# Redesigning a minibinder for a Fur family regulator

The target is a Fur family transcriptional regulator (ferric uptake regulator) from Desulfallaceae.

Target sequence: MNASHEIFQILKDSGYKLTRQRRVIIDALAKHNRPVTAQEIYLQVRKNLPSISQDTLYRNLEVLAFVRVVNRIRVRGGDRFELAEQHHHHFICLKCGEVKCLKGCPIGPQQLSEANKNNLEVLYHNFELSGYCEKCRHRKEG

Starting binder: NEEQERILRRLVEELARPYRAYAREEFGMSDREFDFFYRRNYRRFEREVRRNRGGLSSEEFRRLVTRNFIVLFFRILDQWEEEQRRRQQ

Backbone model:
Amino acid sequence: MNASHEIFQILKDSGYKLTRQRRVIIDALAKHNRPVTAQEIYLQVRKNLPSISQDTLYRNLEVLAFVRVVNRIRVRGGDRFELAEQHHHHFICLKCGEVKCLKGCPIGPQQLSEANKNNLEVLYHNFELSGYCEKCRHRKEG
Amino acid sequence: NEEQERILRRLVEELARPYRAYAREEFGMSDREFDFFYRRNYRRFEREVRRNRGGLSSEEFRRLVTRNFIVLFFRILDQWEEEQRRRQQ
Repeated sequence: MNASHEIFQILKDSGYKLTRQRRVIIDALAKHNRPVTAQEIYLQVRKNLPSISQDTLYRNLEVLAFVRVVNRIRVRGGDRFELAEQHHHHFICLKCGEVKCLKGCPIGPQQLSEANKNNLEVLYHNFELSGYCEKCRHRKEG
Repeated sequence: NEEQERILRRLVEELARPYRAYAREEFGMSDREFDFFYRRNYRRFEREVRRNRGGLSSEEFRRLVTRNFIVLFFRILDQWEEEQRRRQQ
């Protein structure tokens, strides 16, 4: 299966080690059921690594996002982070920055067939919707 | 509940093999060492999964198991590293 063991294999294949700092960060992300801010991660990680700087935390998040162990979700007011998992798509509110995880995968055989016709090897995909959440869609007229 | 127990047993078997290999290749942890710390920590992992399983779909439950298995693996690594440090002294 393509479960969590692929995450660690990806890290290995990219030449990055599973350091103690990265383990604590990944552990913090694994315990959240929603995308979280770097500040939320920092406060959690600091409990186990009290001397870690915010800079060091963010640099580790950048590495983990670069190799795709972590998803970075760009929203107004700061990025959100989560562990990368298959078939995990997002809605982003453009006003308040709320991120909702969407069920289901919109990518089906038709989209994959088009890639195959063009001799393309698909490794991953992203799907993201942006708009106004229930609260913000009623307030924008103000 | 019966479905969840089946998923747990199957998924744990599937996950343990690649994690053992990763520990061996990247940390030099023997299979024997991995199995020792795995057994030491398995009950805690199982308890956490069972505490949080209520109301979950099968997909959500697989995610819960997978995430908690990551936590288990990190406990194995931490304990093994502490044991290596002790032996050096």

All structures and binding effects here are computational predictions, not laboratory measurements.

## Helix 3 and its partners on helix 1

What does p.Arg67His + p.Phe73Trp do to the starting binder?

Result: Predicted affinity is much lower, with no reliable pose. Binder Arg67 had packed against target Ala30, hydrogen-bonded to the His32 backbone and paired with Glu85, while binder Phe73 met target Phe8. Histidine's shorter reach or tryptophan's bulk could be responsible.

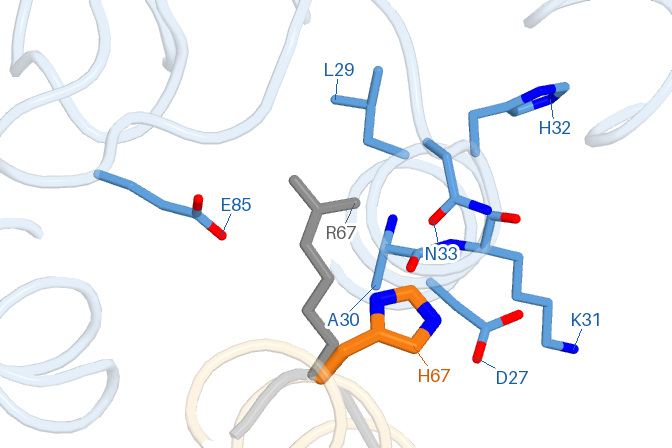
p.Arg67His overlaid on the earlier pose near target Ala30, His32 and Glu85, with the old side chain gray, the new one orange and target residues blue. In every panel, a dashed line is a polar contact in that particular model; the discussion ignores those that don't recur across predictions.

How does p.Thr66Arg fare?

Result: It is expected to enhance affinity and becomes the best design so far. Threonine packed against target Ser4; arginine only grazes Ala3 and Ser4. Binder Val71 gains target Lys31, while binder Tyr19 and Ile70 lose links to Ser4. These contacts do not clearly explain the gain.

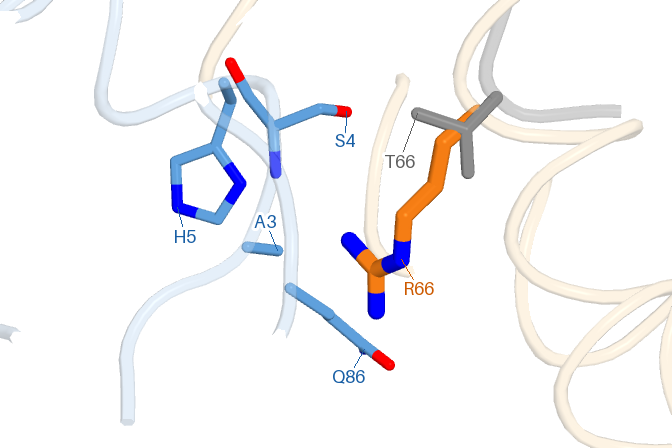
p.Thr66Arg beside target Ala3 and Ser4.

With Arg66 kept, what about p.Tyr22Glu in binder helix 1?

Result: This mutant is a far poorer predicted binder and cannot be placed reliably. Tyrosine covered target Phe8, Lys12 and Leu18, a largely greasy surface that probably suits a ring better than a carboxylate.

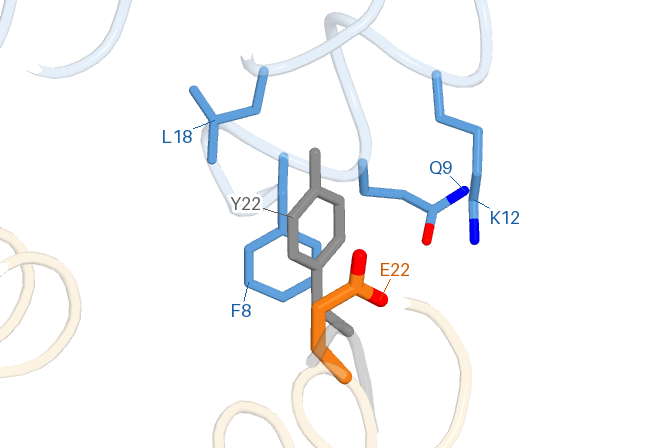
p.Tyr22Glu with target Phe8, Lys12 and Leu18.

What follows from p.Arg63Phe + p.Arg67Met + p.Leu77Phe?

Result: It comes out far behind in the prediction, without a trustworthy pose. The changes remove binder Arg63's salt bridge to target Glu85, replace the arginine lying against target Ala30 and add bulk near target Leu18 and Arg23. Their effects cannot be separated.

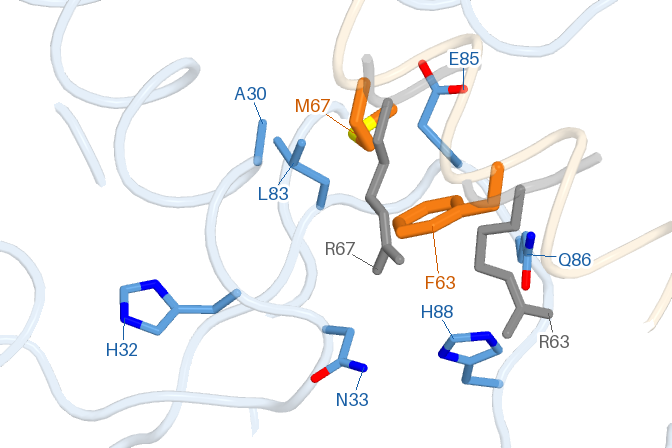
p.Arg63Phe + p.Arg67Met near target Ala30 and Glu85.

And p.Pro18Arg + p.Phe27Trp + p.Arg66Glu?

Result: Predicted affinity falls sharply, and the pose is uncertain. Binder Pro18 had rested on target His5, and binder Phe27 on target Leu18. Disturbing either could matter, as could reversing the charge at binder position 66.

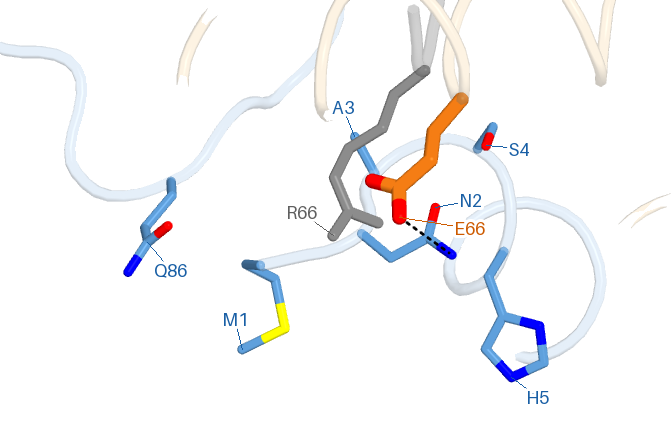
p.Arg66Glu near target Ala3 and Ser4.

## Around target Phe8, Leu18 and Arg23

Where does p.Tyr22Arg + p.Val71Phe + p.Leu77Trp lead?

Result: It is a poorer predicted binder and docks differently. Binder Arg22 leaves the target's Phe8 patch for Phe66, close to the like charge of target Arg68. Binder Phe71 moves to target Leu11, Ser14, Lys17 and Leu18, and binder Trp77 to target Arg59 and Val63. The original fit appears disrupted.

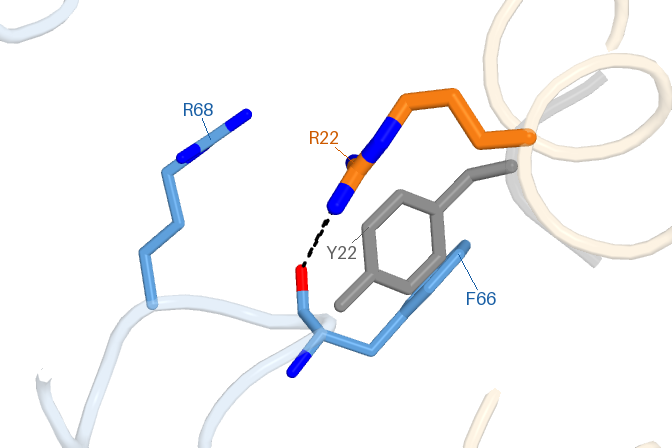
p.Tyr22Arg near target Phe66 and Arg68, with the two binders superimposed.

What happens with p.Tyr19Trp + p.Phe27Met + p.Arg63Leu?

Result: It is expected to reduce affinity greatly. Binder Trp19 keeps target Phe8 and adds Glu6 and Leu18, but binder Met27 loses Leu18 and binder Leu63 cannot form a salt bridge with target Glu85. Binder Glu25 also loses its pairing with target Lys12. The losses seem to outweigh the new contacts.

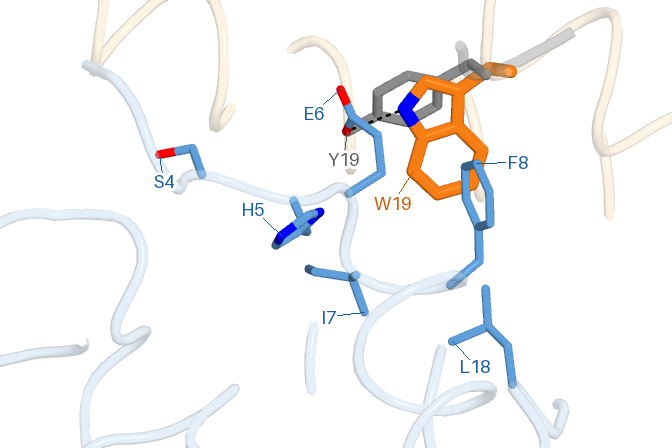
p.Tyr19Trp among target Glu6, Phe8 and Leu18.

How does p.Arg67Lys + p.Phe74Leu + p.Leu77Tyr compare?

Result: Predicted affinity is lower. Binder Leu74 retains phenylalanine's partners, target Phe8, Arg23, Ile26 and Asp27. Binder Lys67 adds a hydrogen bond to target Asn33, and binder Tyr77 leans on target Arg23. However, the binder's Val71 contact with target Lys31 and Arg63 salt bridge disappear, leaving no single clear cause.

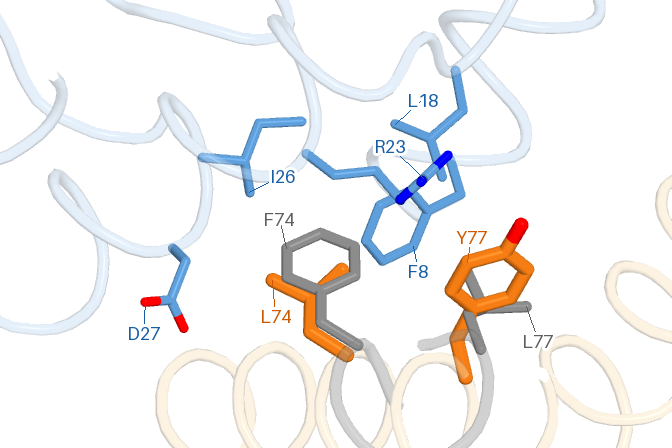
p.Phe74Leu + p.Leu77Tyr against target Phe8, Arg23, Ile26 and Asp27.

What is the effect of p.Tyr19Val + p.Phe74Thr?

Result: The mutant comes out behind in the prediction. Binder Val19 still touches target Phe8, but binder Thr74 keeps only target Arg23 and Ile26. Binder Tyr22 also slips off Phe8, and binder Glu26 off target Lys12. Smaller side chains may leave the hydrophobic center underfilled.

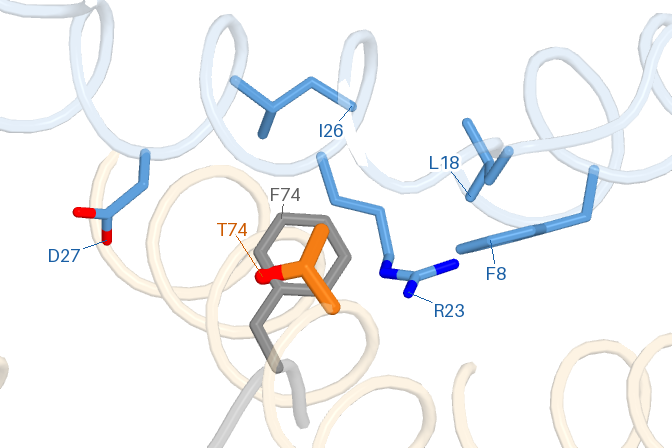
p.Phe74Thr near target Phe8, Arg23 and Ile26.

What about p.Phe73Glu + p.Phe74Trp?

Result: Predicted affinity is far lower, and no dependable pose emerges. Both phenylalanines had packed against target Phe8. Glutamate puts charge beside that ring, while tryptophan may crowd the space by target Ile26.

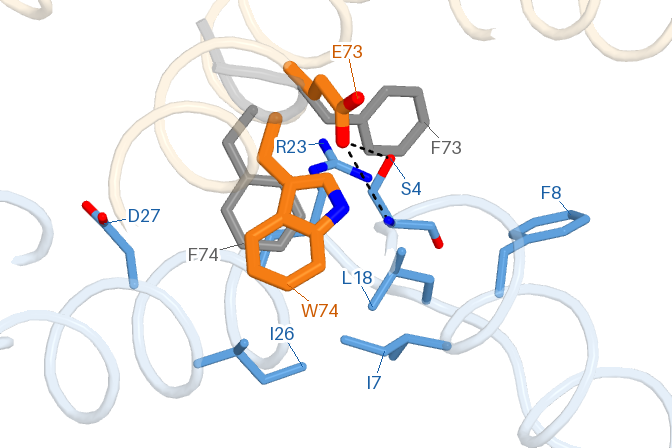
p.Phe73Glu + p.Phe74Trp around target Phe8 and Ile26.

How does the binder respond to p.Tyr22Trp + p.Val71Asn?

Result: It becomes a much poorer predicted binder, with uncertain placement. Tryptophan may not fit tyrosine's seat on target Phe8, Lys12 and Leu18. Asparagine, meanwhile, makes the contact with target Lys31 polar and tends to favor helices poorly.

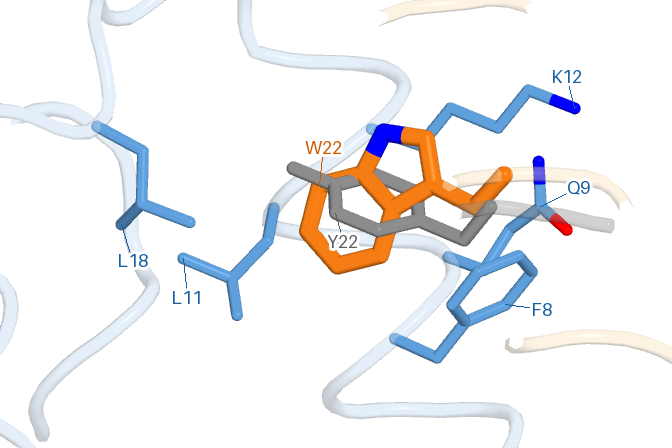
p.Tyr22Trp near target Phe8, Lys12 and Leu18.

And to p.Glu26Phe + p.Phe74Asp?

Result: The pair is expected to reduce affinity severely and yields no credible pose. Binder Phe26 cannot keep the salt bridge to target Lys12. Binder Asp74 would put negative charge beside target Asp27 and the nonpolar Phe8 and Ile26, probably a poor match.

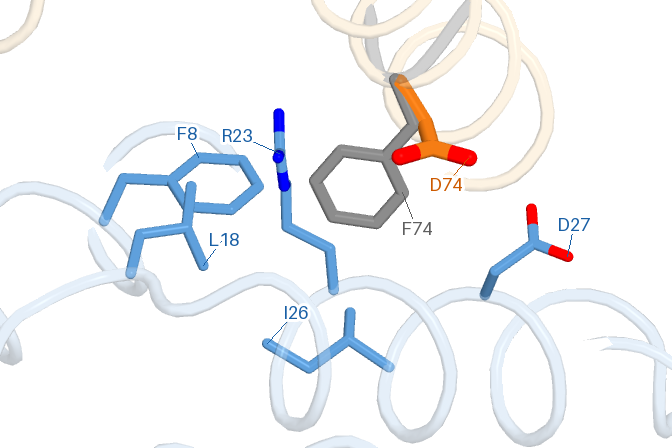
p.Phe74Asp overlaid on the earlier pose near target Phe8, Ile26 and Asp27.

What does p.Leu77Trp do alone?

Result: It comes out far behind in the prediction. Tryptophan packs against target Leu18 and Arg23, which leucine only brushed, but binder Tyr22 loses Leu18 and binder Glu26 loses target Lys12. The large ring may displace helix 1's contacts.

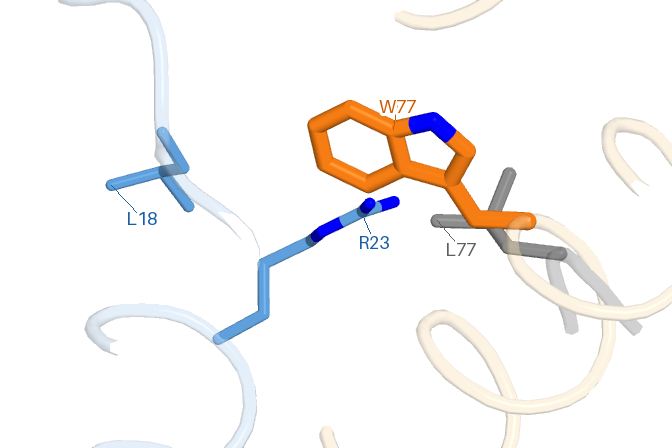
p.Leu77Trp beside target Leu18 and Arg23.

## The interface rim and the Ile26 patch

How does p.Leu15Phe + p.Tyr19Phe + p.Phe27Ile turn out?

Result: Predicted affinity is lower, and the pose changes. Binder Phe15 has no lasting contact where leucine skimmed target Ser4. Binder Phe19 trades target Phe8 for Phe66, and binder Ile27 leaves target Leu18, only grazing Val63. The contacts do not reveal which change drives the move.

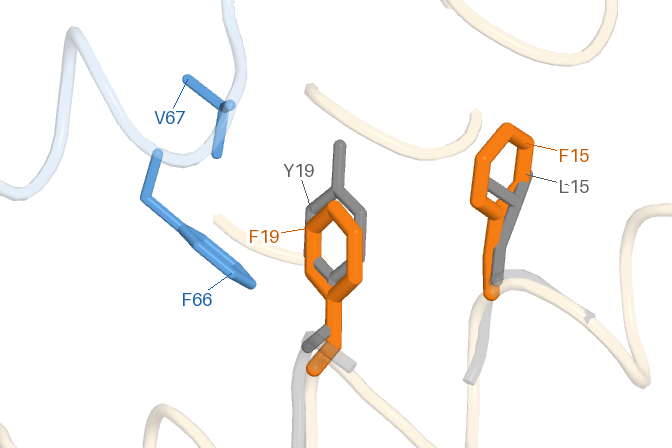
p.Leu15Phe + p.Tyr19Phe near target Phe66 and Val67, with the two binders superimposed.

What comes of p.Arg63Asn + p.Val71Ile?

Result: This is a better predicted binder and becomes the best design so far. Binder Ile71 reaches target Ala30 as well as Lys31, plausibly through its extra carbon, and binder Tyr19 gains target Glu6. Binder Asn63 touches target Glu85 without a salt bridge, so that pairing seems dispensable. Neither change is tested alone.

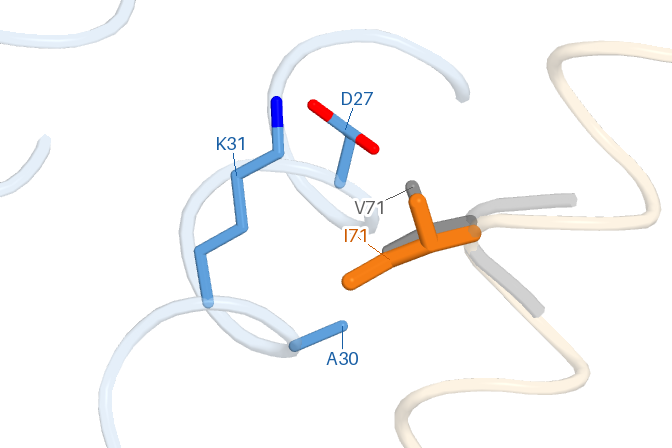
p.Val71Ile against target Ala30 and Lys31.

With Asn63 and Ile71 kept, what does p.Leu15Tyr do?

Result: Predicted affinity is about the same, so the change is not kept. Tyrosine packs against target Ala3 and Glu6, where leucine had no stable partner, and binder Arg66 gains a salt bridge to Glu6. These rim contacts apparently add little by themselves.

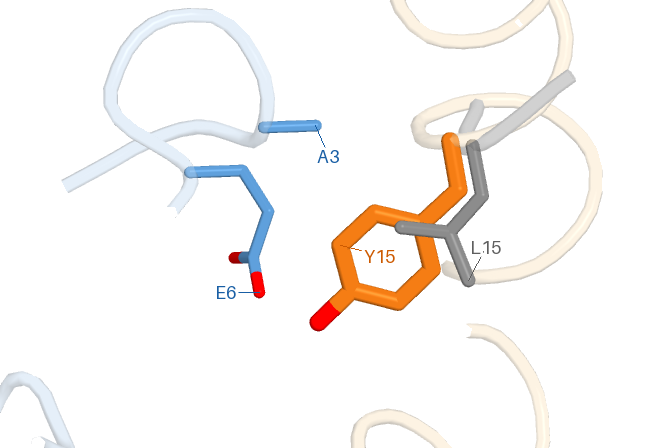
p.Leu15Tyr beside target Ala3 and Glu6.

What about p.Leu15Tyr + p.Phe74Ile + p.Asp78Glu?

Result: It comes out ahead in the prediction, and all three changes are kept. Binder Tyr15 and Arg66 again engage target Glu6, and Arg66 adds a hydrogen bond to the target Ala84 backbone. Binder Ile74 retains target Phe8, Arg23, Ile26 and Asp27, while binder Glu78 gives up aspartate's salt bridge to Arg23. Since Tyr15 alone was neutral, the gain probably involves the other changes, perhaps a snugger fit by isoleucine.

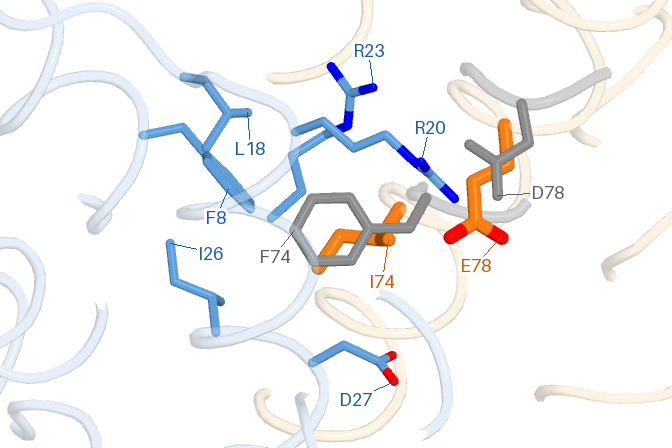
p.Phe74Ile + p.Asp78Glu near target Phe8, Arg23, Ile26 and Asp27.

## The whole interface

The best design overall carries p.Leu15Tyr + p.Arg63Asn + p.Thr66Arg + p.Val71Ile + p.Phe74Ile + p.Asp78Glu. It is a far better predicted binder than the start, with a confidently modelled interface.

Final binder: NEEQERILRRLVEEYARPYRAYAREEFGMSDREFDFFYRRNYRRFEREVRRNRGGLSSEEFRNLVRRNFIILFIRILEQWEEEQRRRQQ

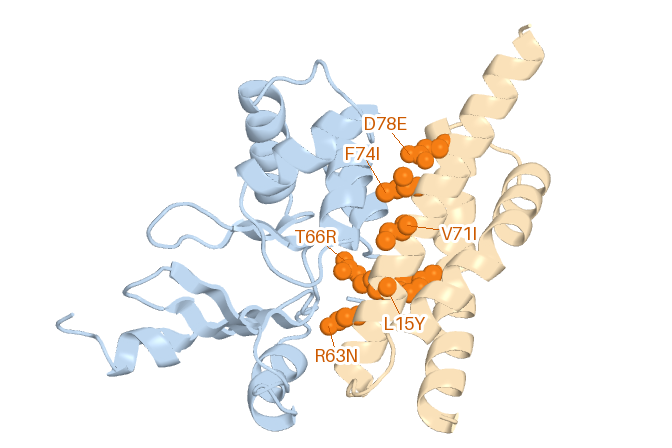
The final complex, with the target pale blue, the binder pale orange and changed side chains as orange spheres.

The predictions favor hydrophobic cover for target Phe8 and Leu18, supplied by binder Tyr19, Tyr22, Phe27, Ile70 and Phe73. They also favor isoleucine at binder position 74, against target Phe8 and Ile26, and at 71, against target Ala30 and Lys31, although both arrive alongside other changes.

Around that center, the favored design pairs binder Glu25 and Glu26 with target Lys12, binder Glu81 with target Arg23, and binder Arg66 with target Glu6. Binder Arg67 lies against target Ala30 and Asn33. Salt bridges from binder positions 63 and 78 appear optional.

The clearest changes to avoid are glutamate at binder position 22 and tryptophan at 77, each strongly disfavored alone. With less certainty, the predictions also argue against other rings at 77, acid or tryptophan at 73, and small polar residues or tryptophan at 74.